# Antibody substitutions against an archaeal core-binding domain

The target is a core-binding (CB) domain-containing protein from Archaea: MAEEERKPFVEKCEAILDEFYDYLVDEKSLSERTANSHYQVIHIFNEFLARQTDVGDYSEVTKGIANTYFKQWYRRKVWGGPNIDRISITLKKFFLFLKEKKGIHNKKVLEE

The starting antibody Fv, numbered sequentially along each chain, is: VH: EVQLVESGGGLVQPGGSLRLSCAASGYISRRALINWVRQAPGKGLEWVGWILVSNREPTYAADFKRRFTFSLDTSKSTAYLQMNSLRAEDTAVYYCAKQIYFGPGDPSGMDVWGQGTLVTVSS VL: DIQMTQSPSSLSASVGDRVTITCSASQDVRIGLNWYQQKPGKAPKVLIYFIKIELSGVPSRFSGSGSGTDFTLTISSLQPEDFATYYCQQTYDTPLTFGQGTKVEIK

The predicted pose of the binder on its target:
């Protein structure tokens, strides 16, 4: 029951992430290397949301989830991934992309 | 969640050919690698190669490069392994497995596997 | 090609034991190493890869360590469901290569 309710969100997240990559390369003119680094961070973030939270939409992500819990979990559980200092940059780019291209608003994550 | 199902295994004579299918259900990222891994009876795992979904670029382990060919049909969400000039030592369970490509030098793993399809090469 | 050598090839242990499996690479693979579990008649299942430890729902008793050429999988308290063959796999360079496997049996 709960797993089947999570499947649409997980599949949607994977598709949105591919669109984010295209946005970074095609619209923001980032190198493929830089876009890959952002892609990897969001891939890890999506796995974290799916496995460690009950978030069902990106609008539900809190500052606590994105900035505190994700980073603490990342330091503990992710070995060899992108530098943790880069995570905040990527999350801001991603949530701005969600607002601009997908109509998904999350003011809390975008605020400093 | 993506699921992978292999099919097309069976009994074939030495020198013969066989095409395996790996059908995906659910979304397959354009940045996925579809791996082929085989396991001879009672033996360990052996990587055959992979194909990158976005550009269909294959990479083969050296022993298979001349006899095996990977392809994709994205309209059917299916990867194929064409095996030619089969030998008795090709007898194995063949798995397909999904892996996300993060770029050159960034490691990843095969996080979704099919249940495998048995190929038996016997005279 | 990068050769992966596992030790031991097999072991027997009691429920509750701490089990350690090692994997050595013939050259530096940095952190590019994964661990898979395979139960008889089943496809392999990824246990540990540097990004995915928590994401796959793997029990906390499984942990990996190492870098470069020497890597270790540890099961801190062996459970009956951990009976399986374990494979390491380098993902630093193609061709991807697996260790020969370690069969874990429960006494």
């Amino acid at each position: 029951m709960a797993e089947e309710e999570r499947k649409p969100f997980v599949e949607k997240c994977e598709a949105i992430l591919d669109e984010f990559y295209d946005y970074l390369v095609d619209e923001k003119s980032l190198s493929e290397r830089t876009a890959n680094s952002h892609y990897q961070v969001i891939h890890i973030f999506n796995e974290f949301l799916a496995r460690q939270t009950d978030v069902g939409d990106y609008s539900e992500v809190t500052k606590g989830i994105a900035n505190t819990y994700f980073k603490q979990w990342y330091r503990r559980k992710v070995w060899g991934g992108p530098n943790i200092d880069r995570i905040s940059i990527t999350l801001k780019k991603f949530f701005l992309f969600l607002k601009e291209k997908k109509g998904i608003h999350n003011k809390k994550v975008l605020e400093e | 969640e993506v699921q992978l199902v292999e099919s097309g295994g069976g009994l074939v004579q030495p020198g013969g050919s066989l095409r395996l299918s790996c059908a995906a259900s659910g979304y397959i990222s354009r940045r996925a690698l579809i791996n082929w891994v085989r396991q001879a009876p009672g033996k360990g795992l052996e990587w055959v190669g992979w194909i990158l979904v976005s550009n269909r670029e294959p990479t083969y382990a050296a022993d298979f490069k001349r006899r095996f060919t990977f392809s994709l049909d994205t309209s059917k969400s299916t990867a194929y392994l064409q095996m030619n000039s089969l030998r008795a030592e090709d007898t194995a369970v063949y798995y397909c497995a999904k892996q996300i490509y993060f770029g050159p030098g960034d490691p990843s793993g095969m996080d979704v596997w099919g249940q495998g399809t048995l190929v038996t090469v016997s005279s | 090609d990068i050769q992966m050598t596992q030790s031991p090839s097999s072991l027997s242990a009691s429920v509750g034991d701490r089990v350690t499996i090692t994997c050595s690479a013939s050259q530096d693979v940095r952190i590019g190493l994964n661990w898979y579990q395979q139960k008889p008649g089943k496809a392999p299942k990824v246990l540990i890869y540097f990004i995915k430890i928590e994401l796959s729902g793997v029990p906390s008793r499984f942990s990996g360590s190492g870098s470069g050429t020497d890597f270790t999988l540890t099961i801190s308290s062996l459970q009956p469901e951990d009976f399986a063959t374990y494979y390491c796999q380098q993902t630093y360079d193609t061709p991807l290569t697996f260790g020969q496997g370690t069969k874990v049996e429960i006494k």

All structures and binding outcomes here are computer predictions, not measurements.

## Trial 1

In the starting design, the first template, VH S29 in CDR-H1 hydrogen-bonds to target D18 and Y39. Does VH S29F leave predicted affinity intact?

No, predicted affinity drops sharply, and the antibody cannot be placed with confidence. Phenylalanine lacks serine's hydroxyl and is probably too bulky for this polar spot. The template stays.

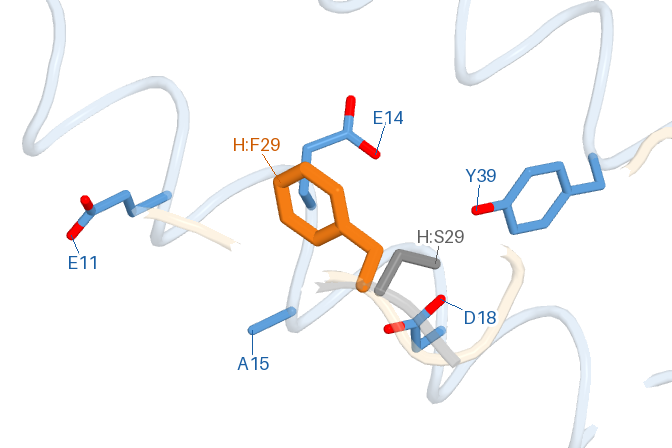
VH S29F near target E11, E14, A15, D18 and Y39, with the old side chain gray, the new one orange and target residues blue. In every panel, a dashed line is a polar contact in that particular model; the discussion ignores those that don't recur across predictions.

## Trial 2

VH R30 makes a backbone hydrogen bond to target D18 and a salt bridge with D22. VH F102, in CDR-H3, rests against target Y39, Q40 and H43. Does VH R30K+F102Y reduce modelled affinity?

Yes, modelled affinity decreases, and no reliable pose emerges, so the pair is dropped. Lysine may reach the aspartate less well, or tyrosine's hydroxyl may crowd the target; either substitution could be responsible.

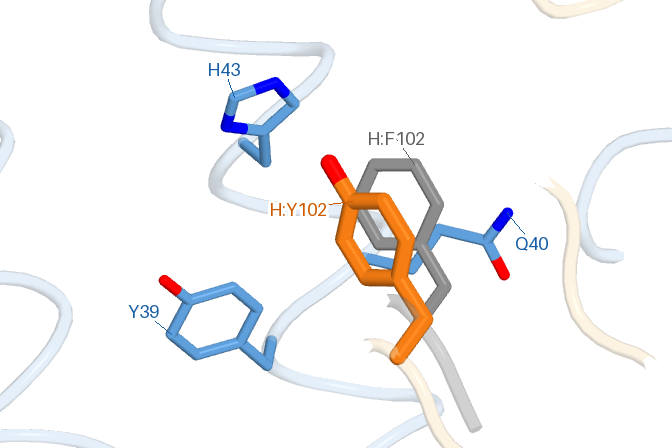
VH F102Y beside target Y39, Q40 and H43.

## Trial 3

VH R56, in CDR-H2, has no consistent target contact, while VL I31, in CDR-L1, lies against target loop residues W79 and G80. Does VH R56G + VL I31Y confer improved recognition?

No, predicted recognition is essentially unaffected. The glycine stays clear of the target and the tyrosine covers the same loop residues, suggesting room for a ring there. A salt bridge from VH K98 to target E14 and a backbone hydrogen bond from VH F102 to target N36 appear without evident benefit. The template is unchanged.

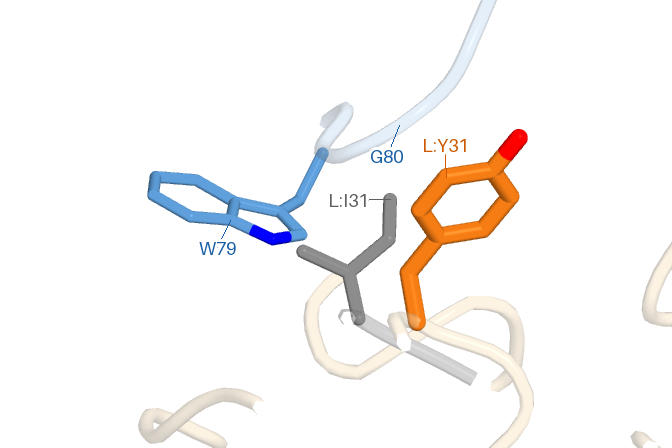
VL I31Y beside target W79 and G80.

## Trial 4

VH G26 grazes target E11, and VL I51, in CDR-L2, packs against target I44. Does VH G26S + VL I51V leave affinity intact?

Yes, computed affinity is about the same. The serine makes no lasting contact, the valine meets target W79 instead, and VH K98 again pairs with target E14. One hydrophobic contact may simply replace another. Neither substitution is kept.

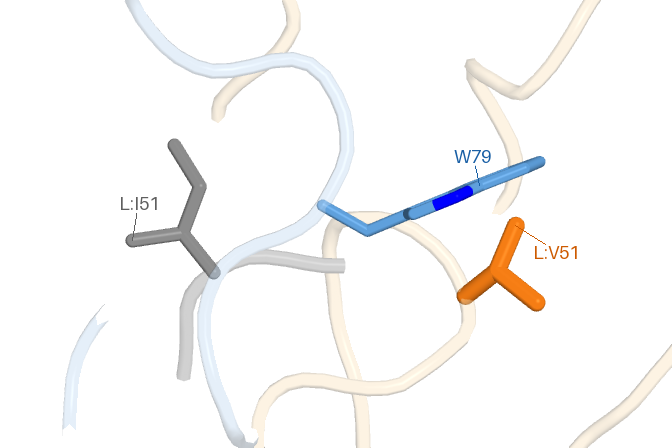
VL I51V near target W79, with the old binder overlaid on the new pose.

## Trial 5

VH Y27 lies along target helix residues E14, A15 and D18, hydrogen-bonding to D18. VL E54 packs against target K77 and forms a salt bridge with it. Does VH Y27F + VL E54S reduce affinity?

Yes, predicted affinity falls and the pose becomes uncertain, so the template stands. The pair removes both a hydroxyl and a negative charge, and either polar partnership could be the one that matters.

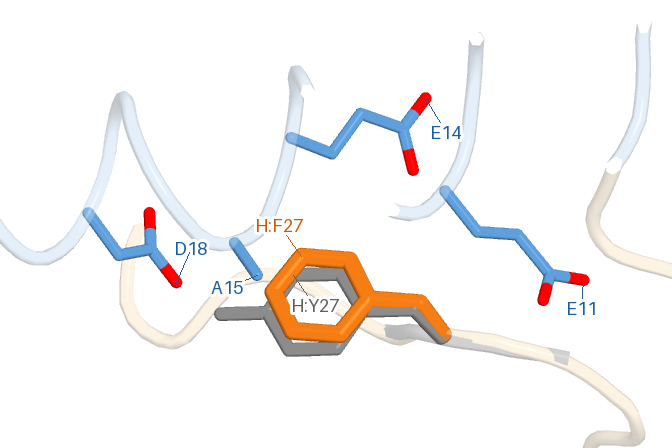
VH Y27F beside target E11, E14, A15 and D18.

## Trial 6

VL L55, in CDR-L2, nestles against target R51 and W73. Does VL L55F confer improved recognition?

No, modelled recognition hardly changes. The ring only brushes target E47 and R51. VH E1 gains bonds to target K7 and E11, and VH K98 to target E14, but VH S29 loses target Y39 and VL I31 loses target G80. These changes may cancel out, and the leucine stays.

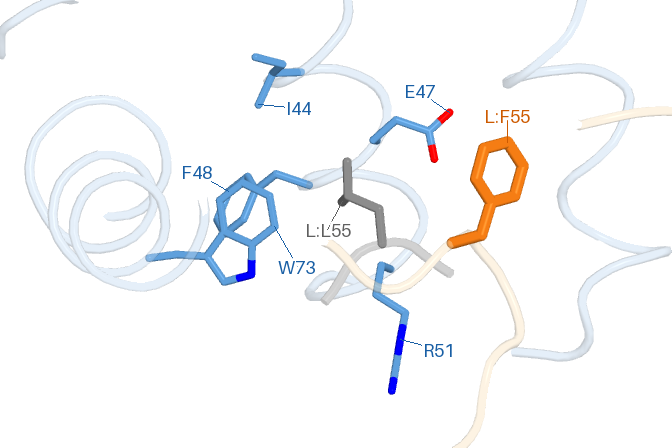
VL L55F near target I44, E47, F48, R51 and W73.

## Trial 7

VH Y27 packs on the target helix and bonds to its D18, while VL K52 forms a salt bridge with target E47. Does VH Y27S + VL K52H leave affinity intact?

No, predicted affinity drops, with no dependable pose. Serine gives up the ring's surface and reach, and histidine is shorter than lysine and mostly uncharged. Their effects cannot be separated, and both are discarded.

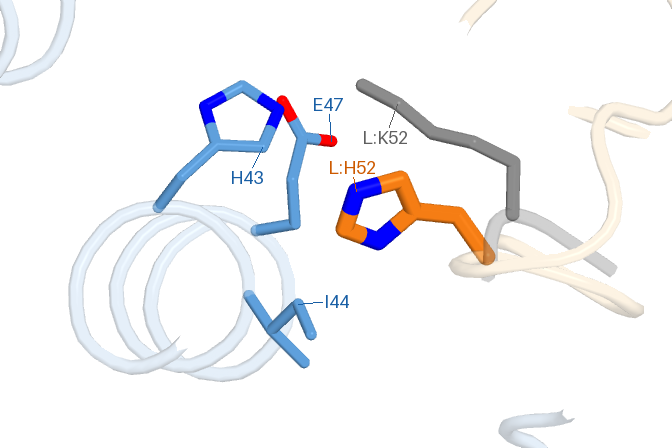
VL K52H near target H43, I44 and E47.

## Trial 8

VH P107 sits in CDR-H3 without a steady target contact. Does VH P107T reduce affinity?

No, predicted affinity rises greatly, and this design becomes the template. The threonine makes no steady contact either, but the pose shifts. Hydrogen bonds form from the backbones of VH E1 and F102 to target E11 and N36, respectively, and from VL Y49 to target H43. Direct contacts at this position cannot explain the gain; removing proline's backbone constraint may let the loop settle differently.

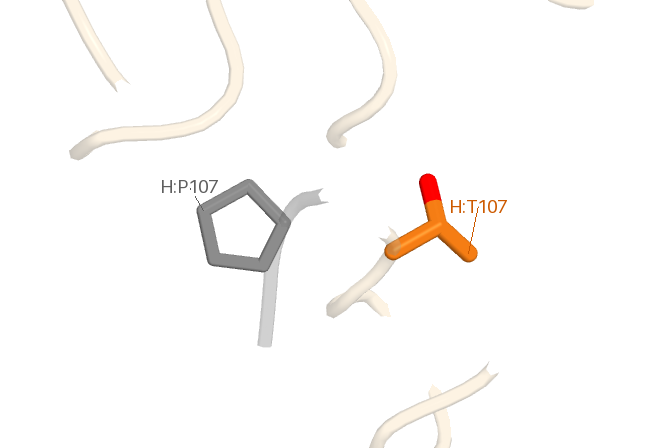
VH P107T, with the old binder overlaid on the new pose and no target residue close enough to draw.

## Trial 9

VH G103, in CDR-H3, lightly touches target N36, and VL I51 now rests on target W79. Does VH G103S + VL I51K confer improved recognition?

No, predicted recognition worsens greatly. The serine has no stable contact, while the lysine hydrogen-bonds to the backbone of target G80. VL L55 and S56 gain packing on target R51, but VH I100 leaves target Y39, the new VH E1 and F102 bonds vanish, and VH D111 approaches the like-charged target E47. Lost glycine flexibility or the long, charged lysine may disturb the fit. The template stays.

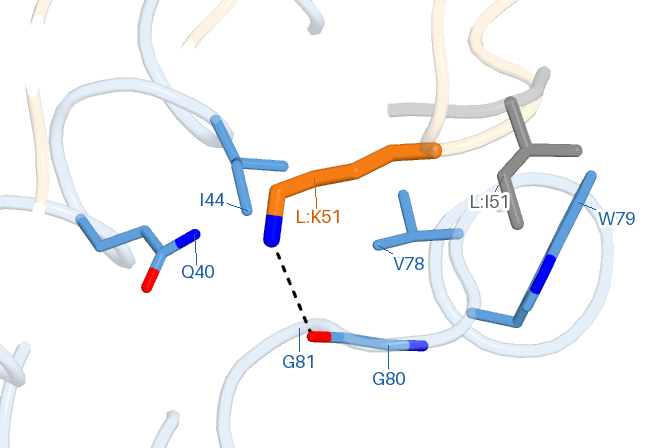
VL I51K near target Q40, I44, V78, W79, G80 and G81.

## Trial 10

In the template, VL I51 contacts target W79 and VL K52 lies against target K77. Does VL I51T+K52G leave affinity intact?

Predicted affinity actually increases, and the pair enters the template. The threonine holds no steady contact and the glycine just skims target K77. The VH V2 backbone gains a hydrogen bond to target E11, while packing is lost between VH Y27 and target D18, VL I31 and target G80, and VL S67 and target W79. These contacts hardly explain the gain, though removing a positive charge beside target K77 may help.

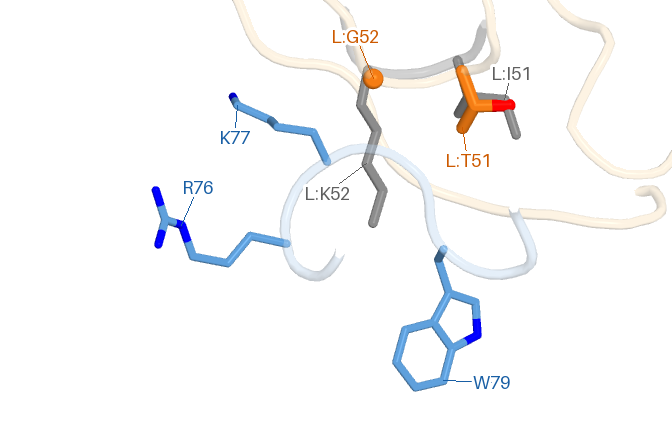
VL I51T+K52G near target R76, K77 and W79.

## Trial 11

VH D106, in CDR-H3, is in faint contact with target Q40, and VL L55 makes a backbone hydrogen bond to target R51. Does VH D106S + VL L55Y reduce affinity?

No, computed affinity increases, giving a new template. The serine hydrogen-bonds to target Q40, the tyrosine keeps the backbone bond and packs against target E47, and VH Y27 regains its packing on target D18. A small neutral hydroxyl may suit glutamine, and tyrosine offers a broad, partly polar surface, but neither can be credited alone.

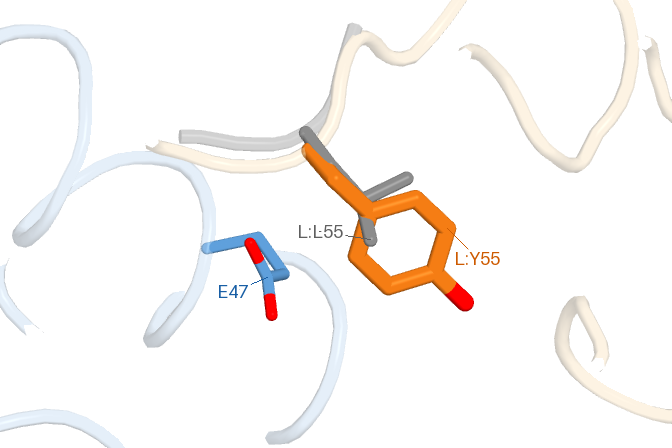
VL L55Y beside target E47.

## Trial 12

VL S56, in CDR-L2, sits against target A50. Does VL S56N confer improved recognition?

No, predicted recognition stays about level. Asparagine keeps that contact and adds a backbone hydrogen bond to target E47, which apparently contributes little. The template retains serine.

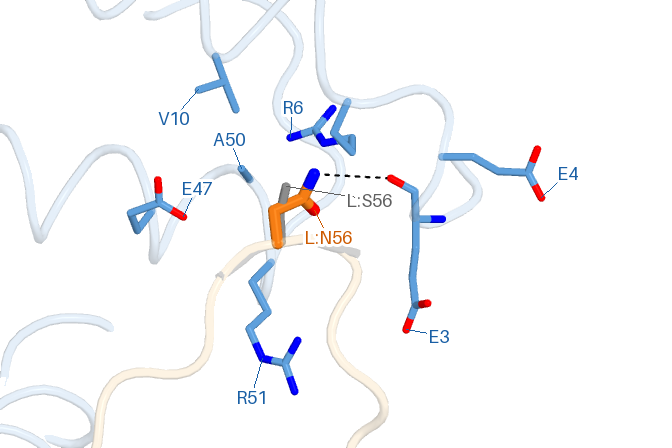
VL S56N near target E3, E4, R6, V10, E47, A50 and R51.

## Trial 13

VH Y27 covers target E14, A15 and D18, VH S29 touches target E14, and both hydrogen-bond to target D18. Does VH Y27L+S29A leave affinity intact?

No, modelled affinity drops steeply. The leucine loses steady contact and the alanine merely packs on target D18. VL S67 regains target W79, but VH V2 loses its bond to target E11, and VH E1 and D111 come near the like-charged target E11 and E14, respectively. Removing both hydroxyls probably loosens the hold on this acidic helix. The pair is not kept.

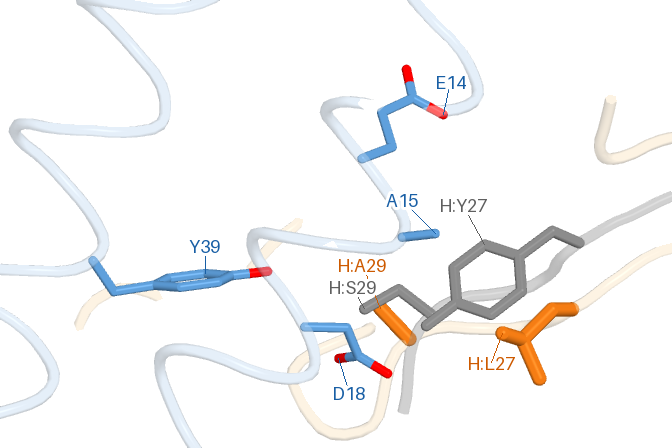
VH Y27L+S29A beside target E14, A15, D18 and Y39.

## Trial 14

VL F50, in CDR-L2, packs against target Q40 and I44. Does VL F50R reduce affinity?

Yes, predicted affinity decreases. Arginine only grazes those residues and the target's V78–G81 loop, and neighboring VL Y49 loses its packing on target H43 and E47. A flexible, charged chain seems a poor replacement for a ring on this uncharged patch. The template stands.

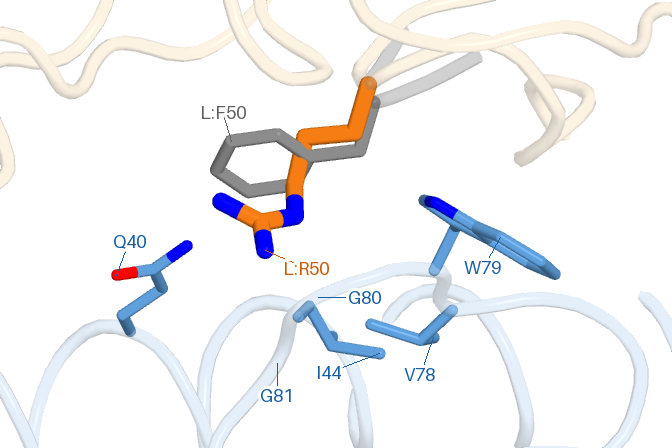
VL F50R near target Q40, I44, V78, W79, G80 and G81.

## What this target wants from a binder

The best design comes from trial 11 and carries VH D106S+P107T and VL I51T+K52G+L55Y. It is predicted to bind far better than the start, with a confidently modelled interface: VH: EVQLVESGGGLVQPGGSLRLSCAASGYISRRALINWVRQAPGKGLEWVGWILVSNREPTYAADFKRRFTFSLDTSKSTAYLQMNSLRAEDTAVYYCAKQIYFGPGSTSGMDVWGQGTLVTVSS VL: DIQMTQSPSSLSASVGDRVTITCSASQDVRIGLNWYQQKPGKAPKVLIYFTGIEYSGVPSRFSGSGSGTDFTLTISSLQPEDFATYYCQQTYDTPLTFGQGTKVEIK

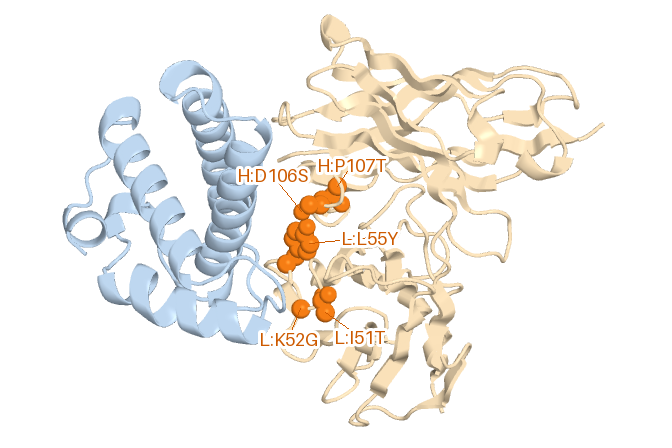
The final complex, with the target pale blue, the binder pale orange and side chains that differ from the start as orange spheres.

Along the target's acidic helix, the predictions favor hydroxyl-bearing VH Y27 and S29 at D18, with positive VH K98 opposite E14. Every design replacing either hydroxyl-bearing residue fares worse, although only S29F is tested alone.

Around target Y39, Q40, H43 and I44, the modelled interface relies on aromatic and hydrophobic packing from VH I100 and F102 and VL Y49, F50 and I53. VH R31 and S106 add hydrogen bonds. Threonine in place of proline at VH 107 gives the clearest single gain, apparently indirectly.

Further along CDR-L2, the predictions favor small, uncharged residues at VL 51 and 52, acidic VL E54 facing target R51 and K77, and VL Y55 against target E47, though the evidence comes from paired substitutions. They argue against bulk at VH 29, arginine at VL 50 and, less certainly, poses that bring binder carboxylates close to target E11, E14 or E47.